Designing a nanobody against a Spo0A homolog

The target is a stage 0 sporulation protein A homolog from Lachnospiraceae, and the sequence used may be a single domain of it.

Target sequence: MFNLSLIEGKILKKILIVEDGVTFLGLLSHVLRNQFEIYEACGVNEALKLLENISVDLICSDYNMPGGTGLELLEQLHRSGKKIPFILMSGTEDSFVTHSVKFYGGTFCNKTDSDLLTTIRKKANCE

Starting nanobody (VHH): QVQLAESGGGLVQAGGSLRLSCAASGRTFGLFGMGWFRQAPGKERDFVAGIFVSSQTSYYADSVKGRFTITRDNYKNTLYLQMDSLKPEDTAVYYCKGLRYDYETHKTQSVWGQGTLVTVSS

The predicted pose of the binder on its target:
């Protein structure tokens, strides 16, 4: 199967952003779209359905969303054997959540950190 | 409201075993994670072990790996911590924690038990 990134003569890394906040989702997608192929979902169920049909190089997910949490998304992907690099974004920190993310091989980022974009670029490209 | 009640703490000699229980009651719908934390005198509350309710996938702090086993009885809504090969450094108040997702507010709530004391004598 031939996709548009191969037609352009280079393969762009693919990022799925899972975020229910339209403004924040739009900002992340806008800043990253020149470097990456961006997919968007507004919640856990939409993300899981999308991932049945596409492969991505990084998932960047909010924590609290309609229909569940980004931690539950991470757990379900791990249980299904998918080892996709994963960033969990949250506006608050909880030690249970950060330990859980580390156990599943993910990265925790505070949504307000100036390092968020740097972390996304690093995780998407270094793998 | 979710309420967590720990039991099973006590005094045990080094090398011994102890089993902690944490009964969850009340509004348990949406409870997706439970875990054990401990707080030694003068120290911060540290992660010990966690479990996902739906999958029963468990994970551990390095300091307890291979010695402690977390399990959950879904029928009784009760979390267990089997502690084997206990060391004096395991002496602490052990707390049960739950993470509950509220489907009306779309927010996660943390709930703590009151704690149970474990003393390991040398």
């Amino acid at each position: 199967m031939f996709n548009l990134s191969l037609i352009e003569g280079k393969i762009l890394k693919k990022i799925l952003i899972v975020e229910d906040g339209v403004t924040f989702l739009g900002l992340l997608s806008h800043v990253l779209r020149n470097q990456f192929e961006i997919y968007e979902a507004c919640g856990v169920n939409e993300a899981l359905k999308l991932l049945e049909n596409i492969s991505v190089d990084l998932i960047c997910s909010d924590y609290n969303m309609p229909g569940g949490t980004g931690l539950e998304l991470l757990e379900q992907l791990h249980r299904s054997g998918k080892k996709i690099p994963f960033i969990l974004m949250s506006g608050t920190e909880d030690s249970f959540v950060t330990h859980s993310v580390k156990f599943y091989g993910g990265t925790f980022c505070n949504k307000t950190d100036s390092d968020l974009l740097t972390t996304i670029r690093k995780k998407a490209n270094c793998e | 409201q979710v309420q967590l009640a720990e039991s099973g703490g006590g005094l045990v000699q080094a090398g011994g075993s102890l089993r902690l229980s944490c009964a969850a009651s009340g509004r348990t719908f949406g409870l997706f994670g439970m875990g054990w934390f401990r707080q030694a005198p003068g120290k911060e509350r540290d992660f010990v072990a966690g479990i996902f309710v739906s999958s029963q996938t468990s994970y551990y702090a390095d300091s307890v790996k291979g010695r402690f086993t977390i399990t959950r009885d879904n029928y009784k809504n009760t979390l267990y911590l089997q502690m084997d090969s206990l060391k004096p450094e395991d002496t602490a108040v052990y707390y049960c924690k739950g993470l509950r997702y509220d489907y009306e507010t779309h927010k996660t709530q943390s709930v703590w038990g009151q704690g149970t004391l474990v003393t390991v004598s040398s």

The site on the target combines helical residues (L71, E72, E75, R79, S95, F96, V97, H99, S100, F103 and Y104) with loop residues Y63 to T69 and D94. Numbering runs sequentially along each chain and follows no antibody scheme. The structures and binding effects described here may be plausible, but all are computed and none is measured. Every edit is to the nanobody, and each mutant is built from and compared with the baseline, the best design so far.

Problem 1. In CDR3, H106 rests against target M65 and P66. What does H106→G do? Solution. The mutant is predicted to bind far worse and is dropped. No reliable bound structure emerges, but glycine, lacking a side chain, may give up useful contact with this loop.

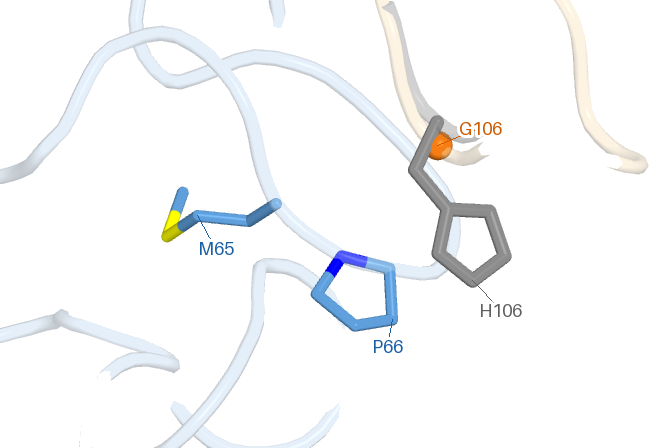
H106→G near target M65 and P66, with the old side chain gray, the new one orange and target residues blue. The close-ups each come from a single predicted structure, whose polar contacts are dashed; only those that persist from model to model count as bonds in the text.

Problem 2. Y59 in CDR2 hydrogen-bonds to target S100 and lies against S100 and F103. How does Y59→D fare? Solution. It scores far below the baseline. Its placement is uncertain, though a short, charged side chain probably makes a poor neighbor for a phenylalanine ring.

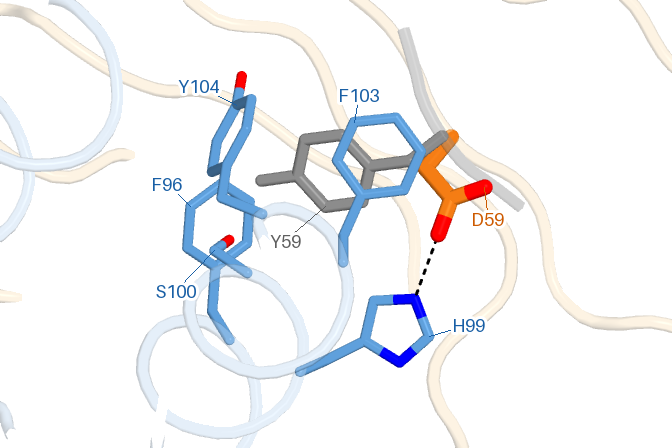
Y59→D beside target S100, F103 and Y104.

Problem 3. T108 in CDR3 touches target Y63 and hydrogen-bonds to N64 through both backbone and side chain. What follows from T108→I? Solution. Computed binding goes down sharply, and the complex cannot be modelled with confidence. Isoleucine keeps the branched shape but lacks the hydroxyl, which suggests that the polar contact matters.

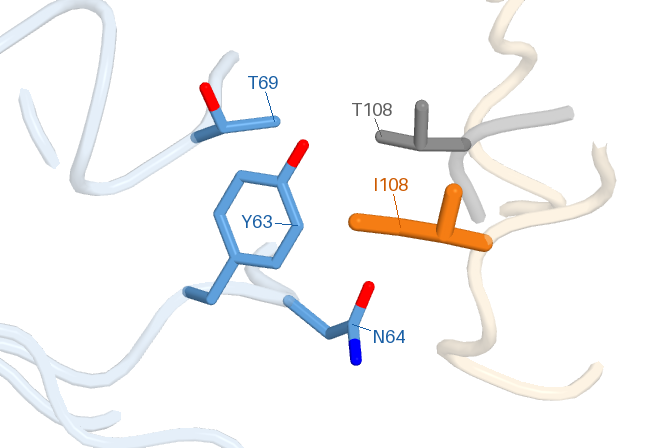
T108→I with target Y63, N64 and T69.

Problem 4. L99 in CDR3 sits against target F96. What is the effect of L99→P? Solution. The mutant comes out far behind in the prediction, with no dependable binding position. Proline may both shorten the reach toward the ring and distort the backbone.

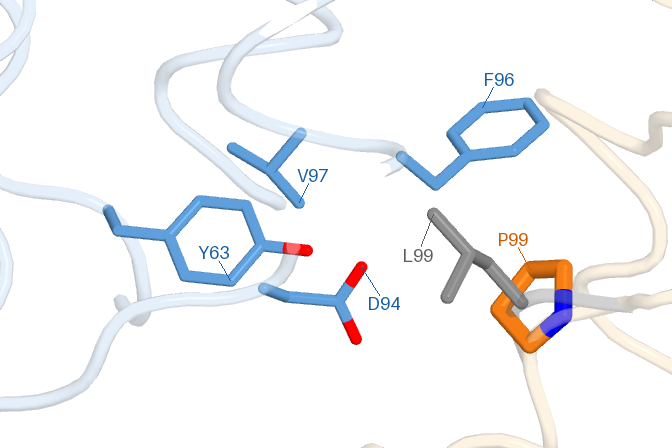
L99→P, overlaid on the baseline's pose, near target D94 and F96.

Problem 5. F32 in CDR1 contacts target T69 and E72, while L99 meets target F96. How do F32→H and L99→S do together? Solution. The pair is far inferior by the score, and its contacts cannot be assigned. Both edits make a nonpolar contact more polar, and either could be responsible.

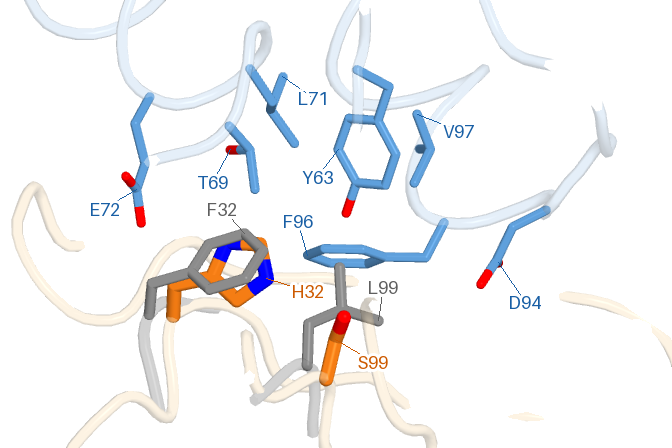
F32→H and L99→S with target T69, E72 and F96.

Problem 6. M34 in CDR1 grazes target F96. Y101 in CDR3 lies along target G67, G68 and T69 and hydrogen-bonds to the backbone of M65, G67 and G68. What comes of M34→F with Y101→V? Solution. Predicted binding is far worse. No trustworthy complex results; valine's inability to replace the tyrosine's hydrogen bonds is a plausible cause, but M34→F may contribute.

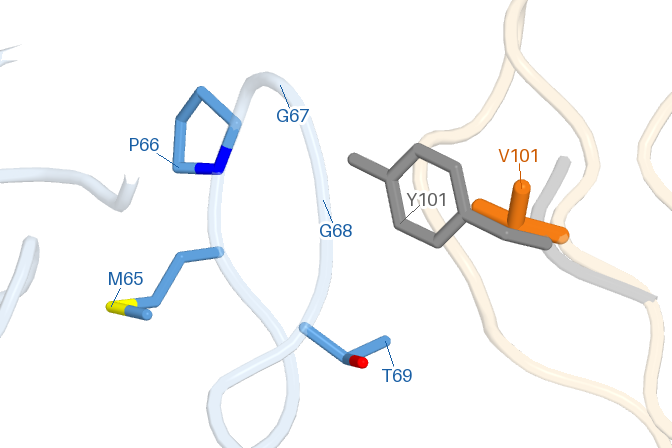
Y101→V, overlaid on the baseline's pose, beside target M65 to T69.

Problem 7. I51 in CDR2 only brushes target F96, the ring that L99 leans on. What about I51→V with L99→F? Solution. This mutant scores far below the starting design, which is still the baseline. Its binding position is unresolved. A larger ring might crowd target F96, though the edits are not tested separately.

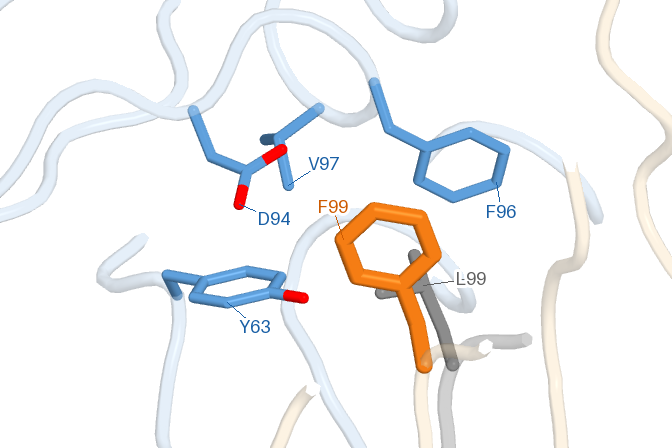
L99→F near target Y63, D94, F96 and V97.

Problem 8. G33 in CDR1 hardly reaches target F96, S55 in CDR2 hydrogen-bonds to target E75, and H106 contacts target M65 and P66. What do G33→L, S55→T and H106→G do together? Solution. The mutant is predicted to bind better and becomes the baseline. L33 and framework F47 now press on target F96. T55 keeps the hydrogen bond and rests against target E75 and R79, while G106 only skims the loop. T57 gains a hydrogen bond to target E75 but leaves F103, and F52 leaves target E72. Since H106→G alone does badly, added nonpolar bulk at 33, 55 or both probably supplies the gain.

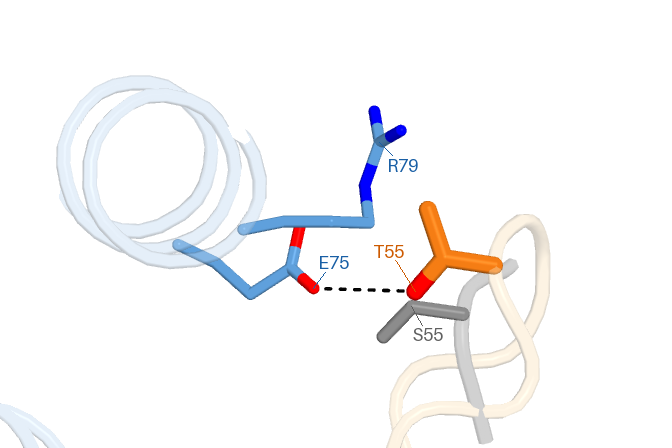
S55→T with target E75 and R79.

Problem 9. T57 in CDR2 now hydrogen-bonds to target E75. How does T57→I compare? Solution. It comes out behind in the prediction and is set aside. Isoleucine makes only glancing contact with target E75 and Y104, apparently too little to repay the lost hydrogen bond.

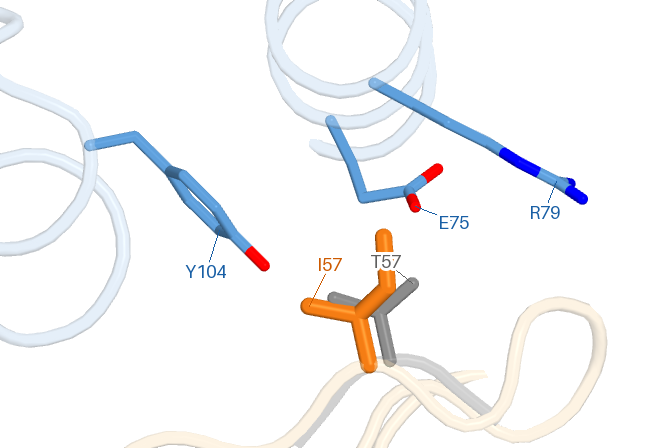
T57→I near target E75, R79 and Y104.

Problem 10. G106 has little contact with target N64 and M65. What happens with G106→H? Solution. Computed binding goes up, so the baseline is now the starting design plus G33→L and S55→T. Histidine again lies against target M65 and P66. This lone edit agrees with the first mutant in suggesting that covering that patch helps.

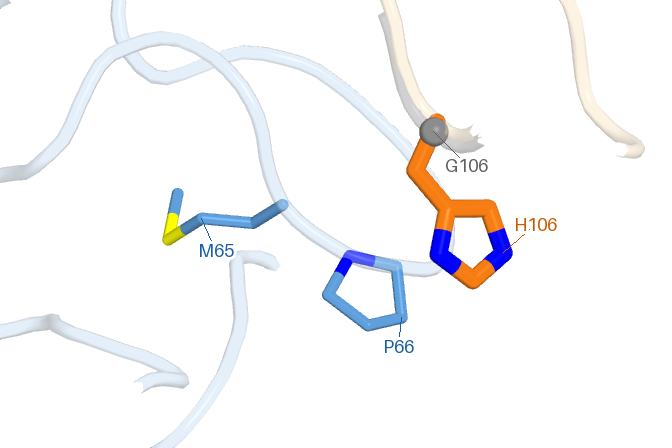
G106→H beside target M65 and P66.

Problem 11. L33 meets target F96, and S110 in CDR3 grazes target D94. What is the result of L33→V with S110→T? Solution. The mutant is far inferior by the score. V33 still touches target F96 and T110 still grazes target D94, so the contacts do not explain the drop.

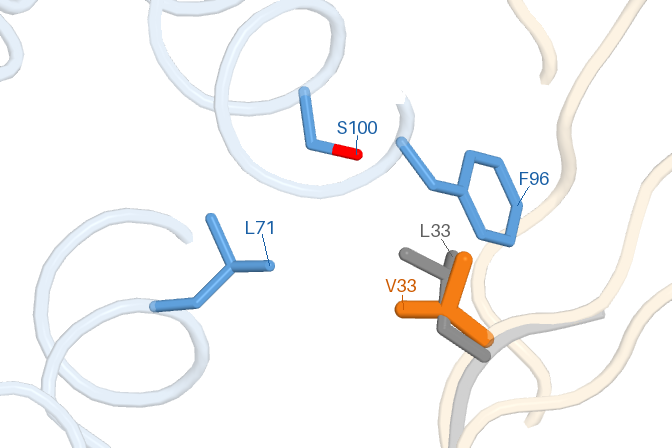
L33→V with target L71, F96 and S100.

Problem 12. Y59 engages target S100 and F103, while K97 in CDR3 forms a salt bridge with target D94 and touches F96. How do Y59→S and K97→Q fare? Solution. Together they score below the baseline. S59 keeps only target F103, and Q97 only target F96. Y101 also loses its packing against target G67 and its hydrogen bond to G68. Losing the ring, the charge or both is the likely cost.

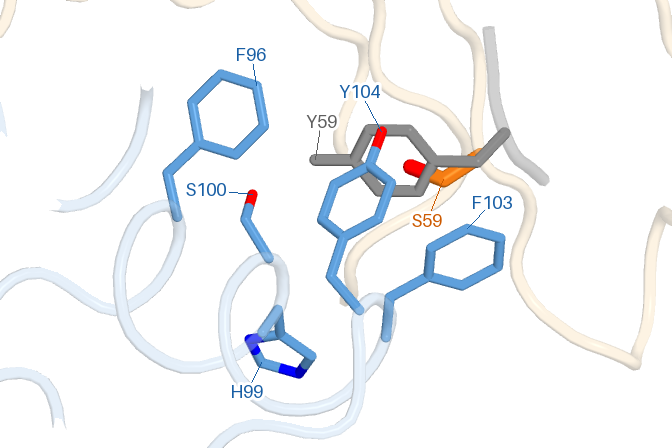
Y59→S beside target S100, F103 and Y104.

Problem 13. With H106 restored, T57 hydrogen-bonds to target E75 and R79. What does T57→I do in this setting? Solution. It is again predicted to bind worse. Isoleucine reaches target F103 this time but cannot make those bonds, so both tests point to a need for the hydroxyl.

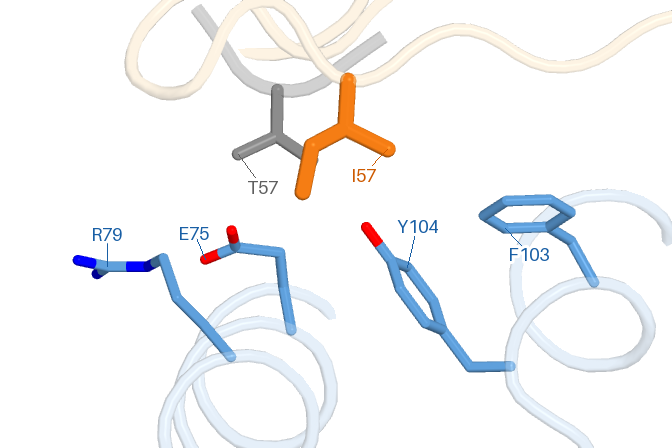
T57→I with target E75, R79, F103 and Y104.

Problem 14. L33 rests on target F96, and Y101 bonds to the backbone of target M65, G67 and G68. What follows from L33→M with Y101→D? Solution. Computed binding goes down steeply, leaving no reliable picture of the interface. Aspartate is shorter than tyrosine and normally cannot donate a side-chain hydrogen bond, which may be the trouble, although methionine could share the blame.

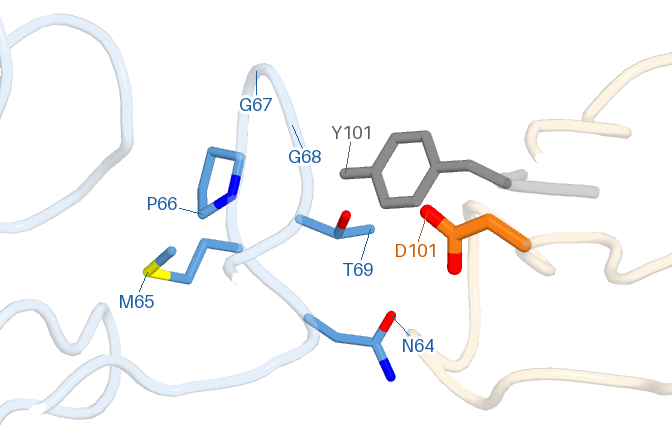
Y101→D along target N64 to T69.

Problem 15. F29 in CDR1 has no lasting target contact, while Y59 hydrogen-bonds to target S100 and touches F103. What do F29→D and Y59→H give? Solution. The mutant comes out ahead in the prediction, and both edits enter the baseline. H59 retains the tyrosine's contacts and adds packing and a hydrogen bond with target Y104, which T57 now touches too. D29 still makes no steady contact. Histidine's compact, polar ring plausibly suits this spot, but an indirect effect of F29→D cannot be excluded.

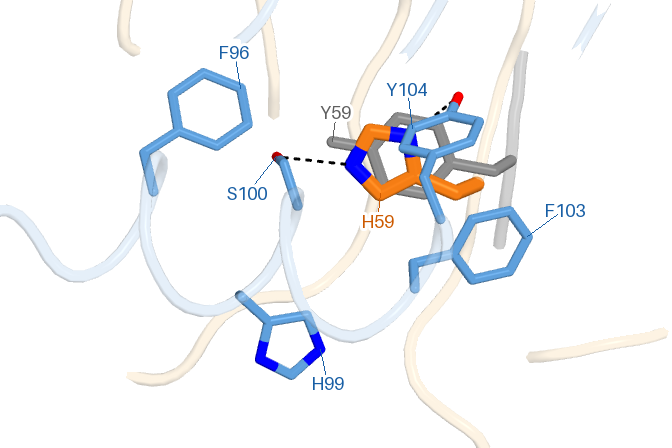
Y59→H near target S100, F103 and Y104.

Problem 16. M34 brushes target F96, and L99 sits against it. How do M34→F and L99→N compare? Solution. The pair scores below the baseline. N99 trades that packing for a hydrogen bond to target D94, F34 stays marginal, and F32 picks up target Y63. The trade seems unfavorable, in keeping with the other mutants that replace L99, though it is not isolated here.

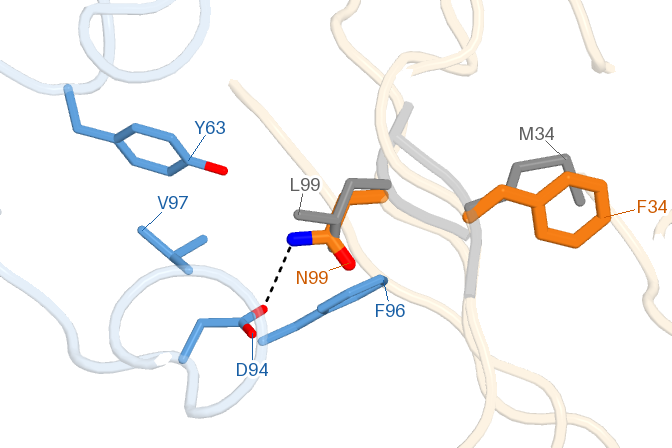
L99→N and M34→F with target Y63, D94 and F96.

Problem 17. T55 contacts target E75 and R79, and H59 engages target S100, F103 and Y104. What is the effect of T55→S with H59→A? Solution. The mutant is predicted to bind far worse. S55 still hydrogen-bonds to target E75 and touches R79, but loses its packing against E75. A59 retains only target F103. Both side chains shrink, and the lost hydrogen bonds at 59 may account for part of the fall.

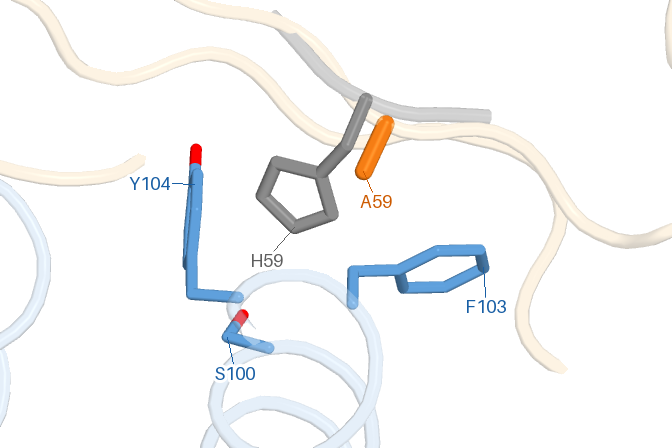
H59→A beside target S100, F103 and Y104.

Problem 18. Y101 lies along target G67 to T69 and hydrogen-bonds to that loop's backbone. What does Y101→P do alone? Solution. It is inferior by the score, and the baseline stands. P101 touches only target T69, and H106 loses target P66. New contacts from F32 to target Y63 and from F52 to target E72 apparently fail to make up for the tyrosine's ring and hydroxyl.

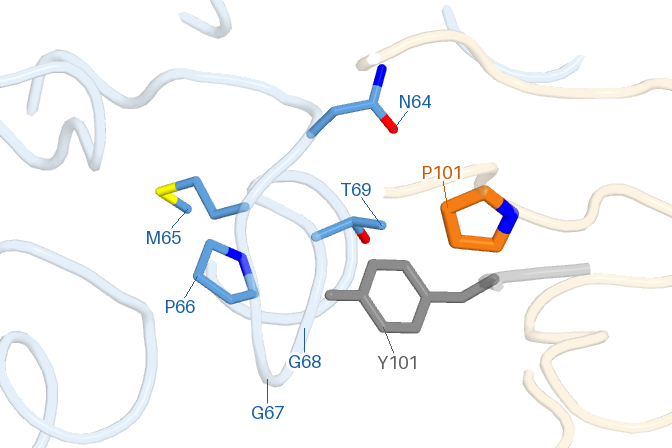
Y101→P along target N64 to T69.

The best design is the mutant from Problem 15. It carries F29→D, G33→L, S55→T and Y59→H, has a confidently modelled interface, and is predicted to bind far better than the start.

Final sequence: QVQLAESGGGLVQAGGSLRLSCAASGRTDGLFLMGWFRQAPGKERDFVAGIFVSTQTSHYADSVKGRFTITRDNYKNTLYLQMDSLKPEDTAVYYCKGLRYDYETHKTQSVWGQGTLVTVSS

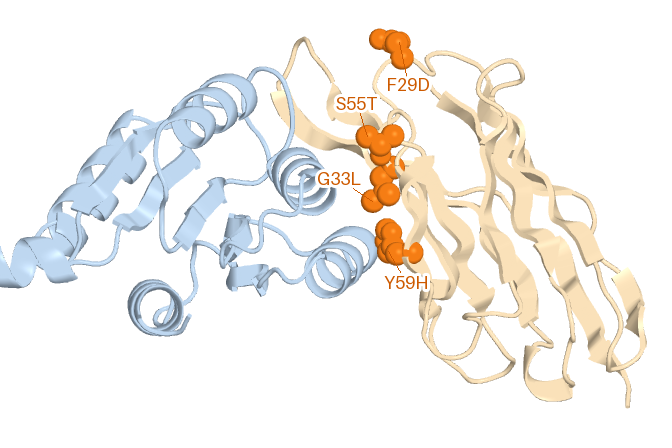
The final complex, with the target pale blue, the nanobody pale orange and side chains that differ from the start as orange spheres.

The predictions favor a nonpolar cradle around target F96, built from nanobody L33, F37, F47 and L99, with a positive K97 paired to target D94. At target E75 and R79 they favor small hydroxyl-bearing side chains, T55 and T57. Beside target S100, F103 and Y104 they favor a ring that can hydrogen-bond, such as H59. The target's Y63 to T69 loop is best served by nanobody Y101, H106 and T108, which supply rings for packing and hydroxyls for bonding. Nanobody F32 and F52 add aromatic contact along the neighboring helix, though neither is tested alone.

The predictions argue against removing the hydroxyl at 57 or 108, against glycine at 106, against aspartate at 59, and against proline at 99 or 101. Less directly, the combined edits also discourage small side chains at 59 and the other replacements tried for L33, L99 and Y101.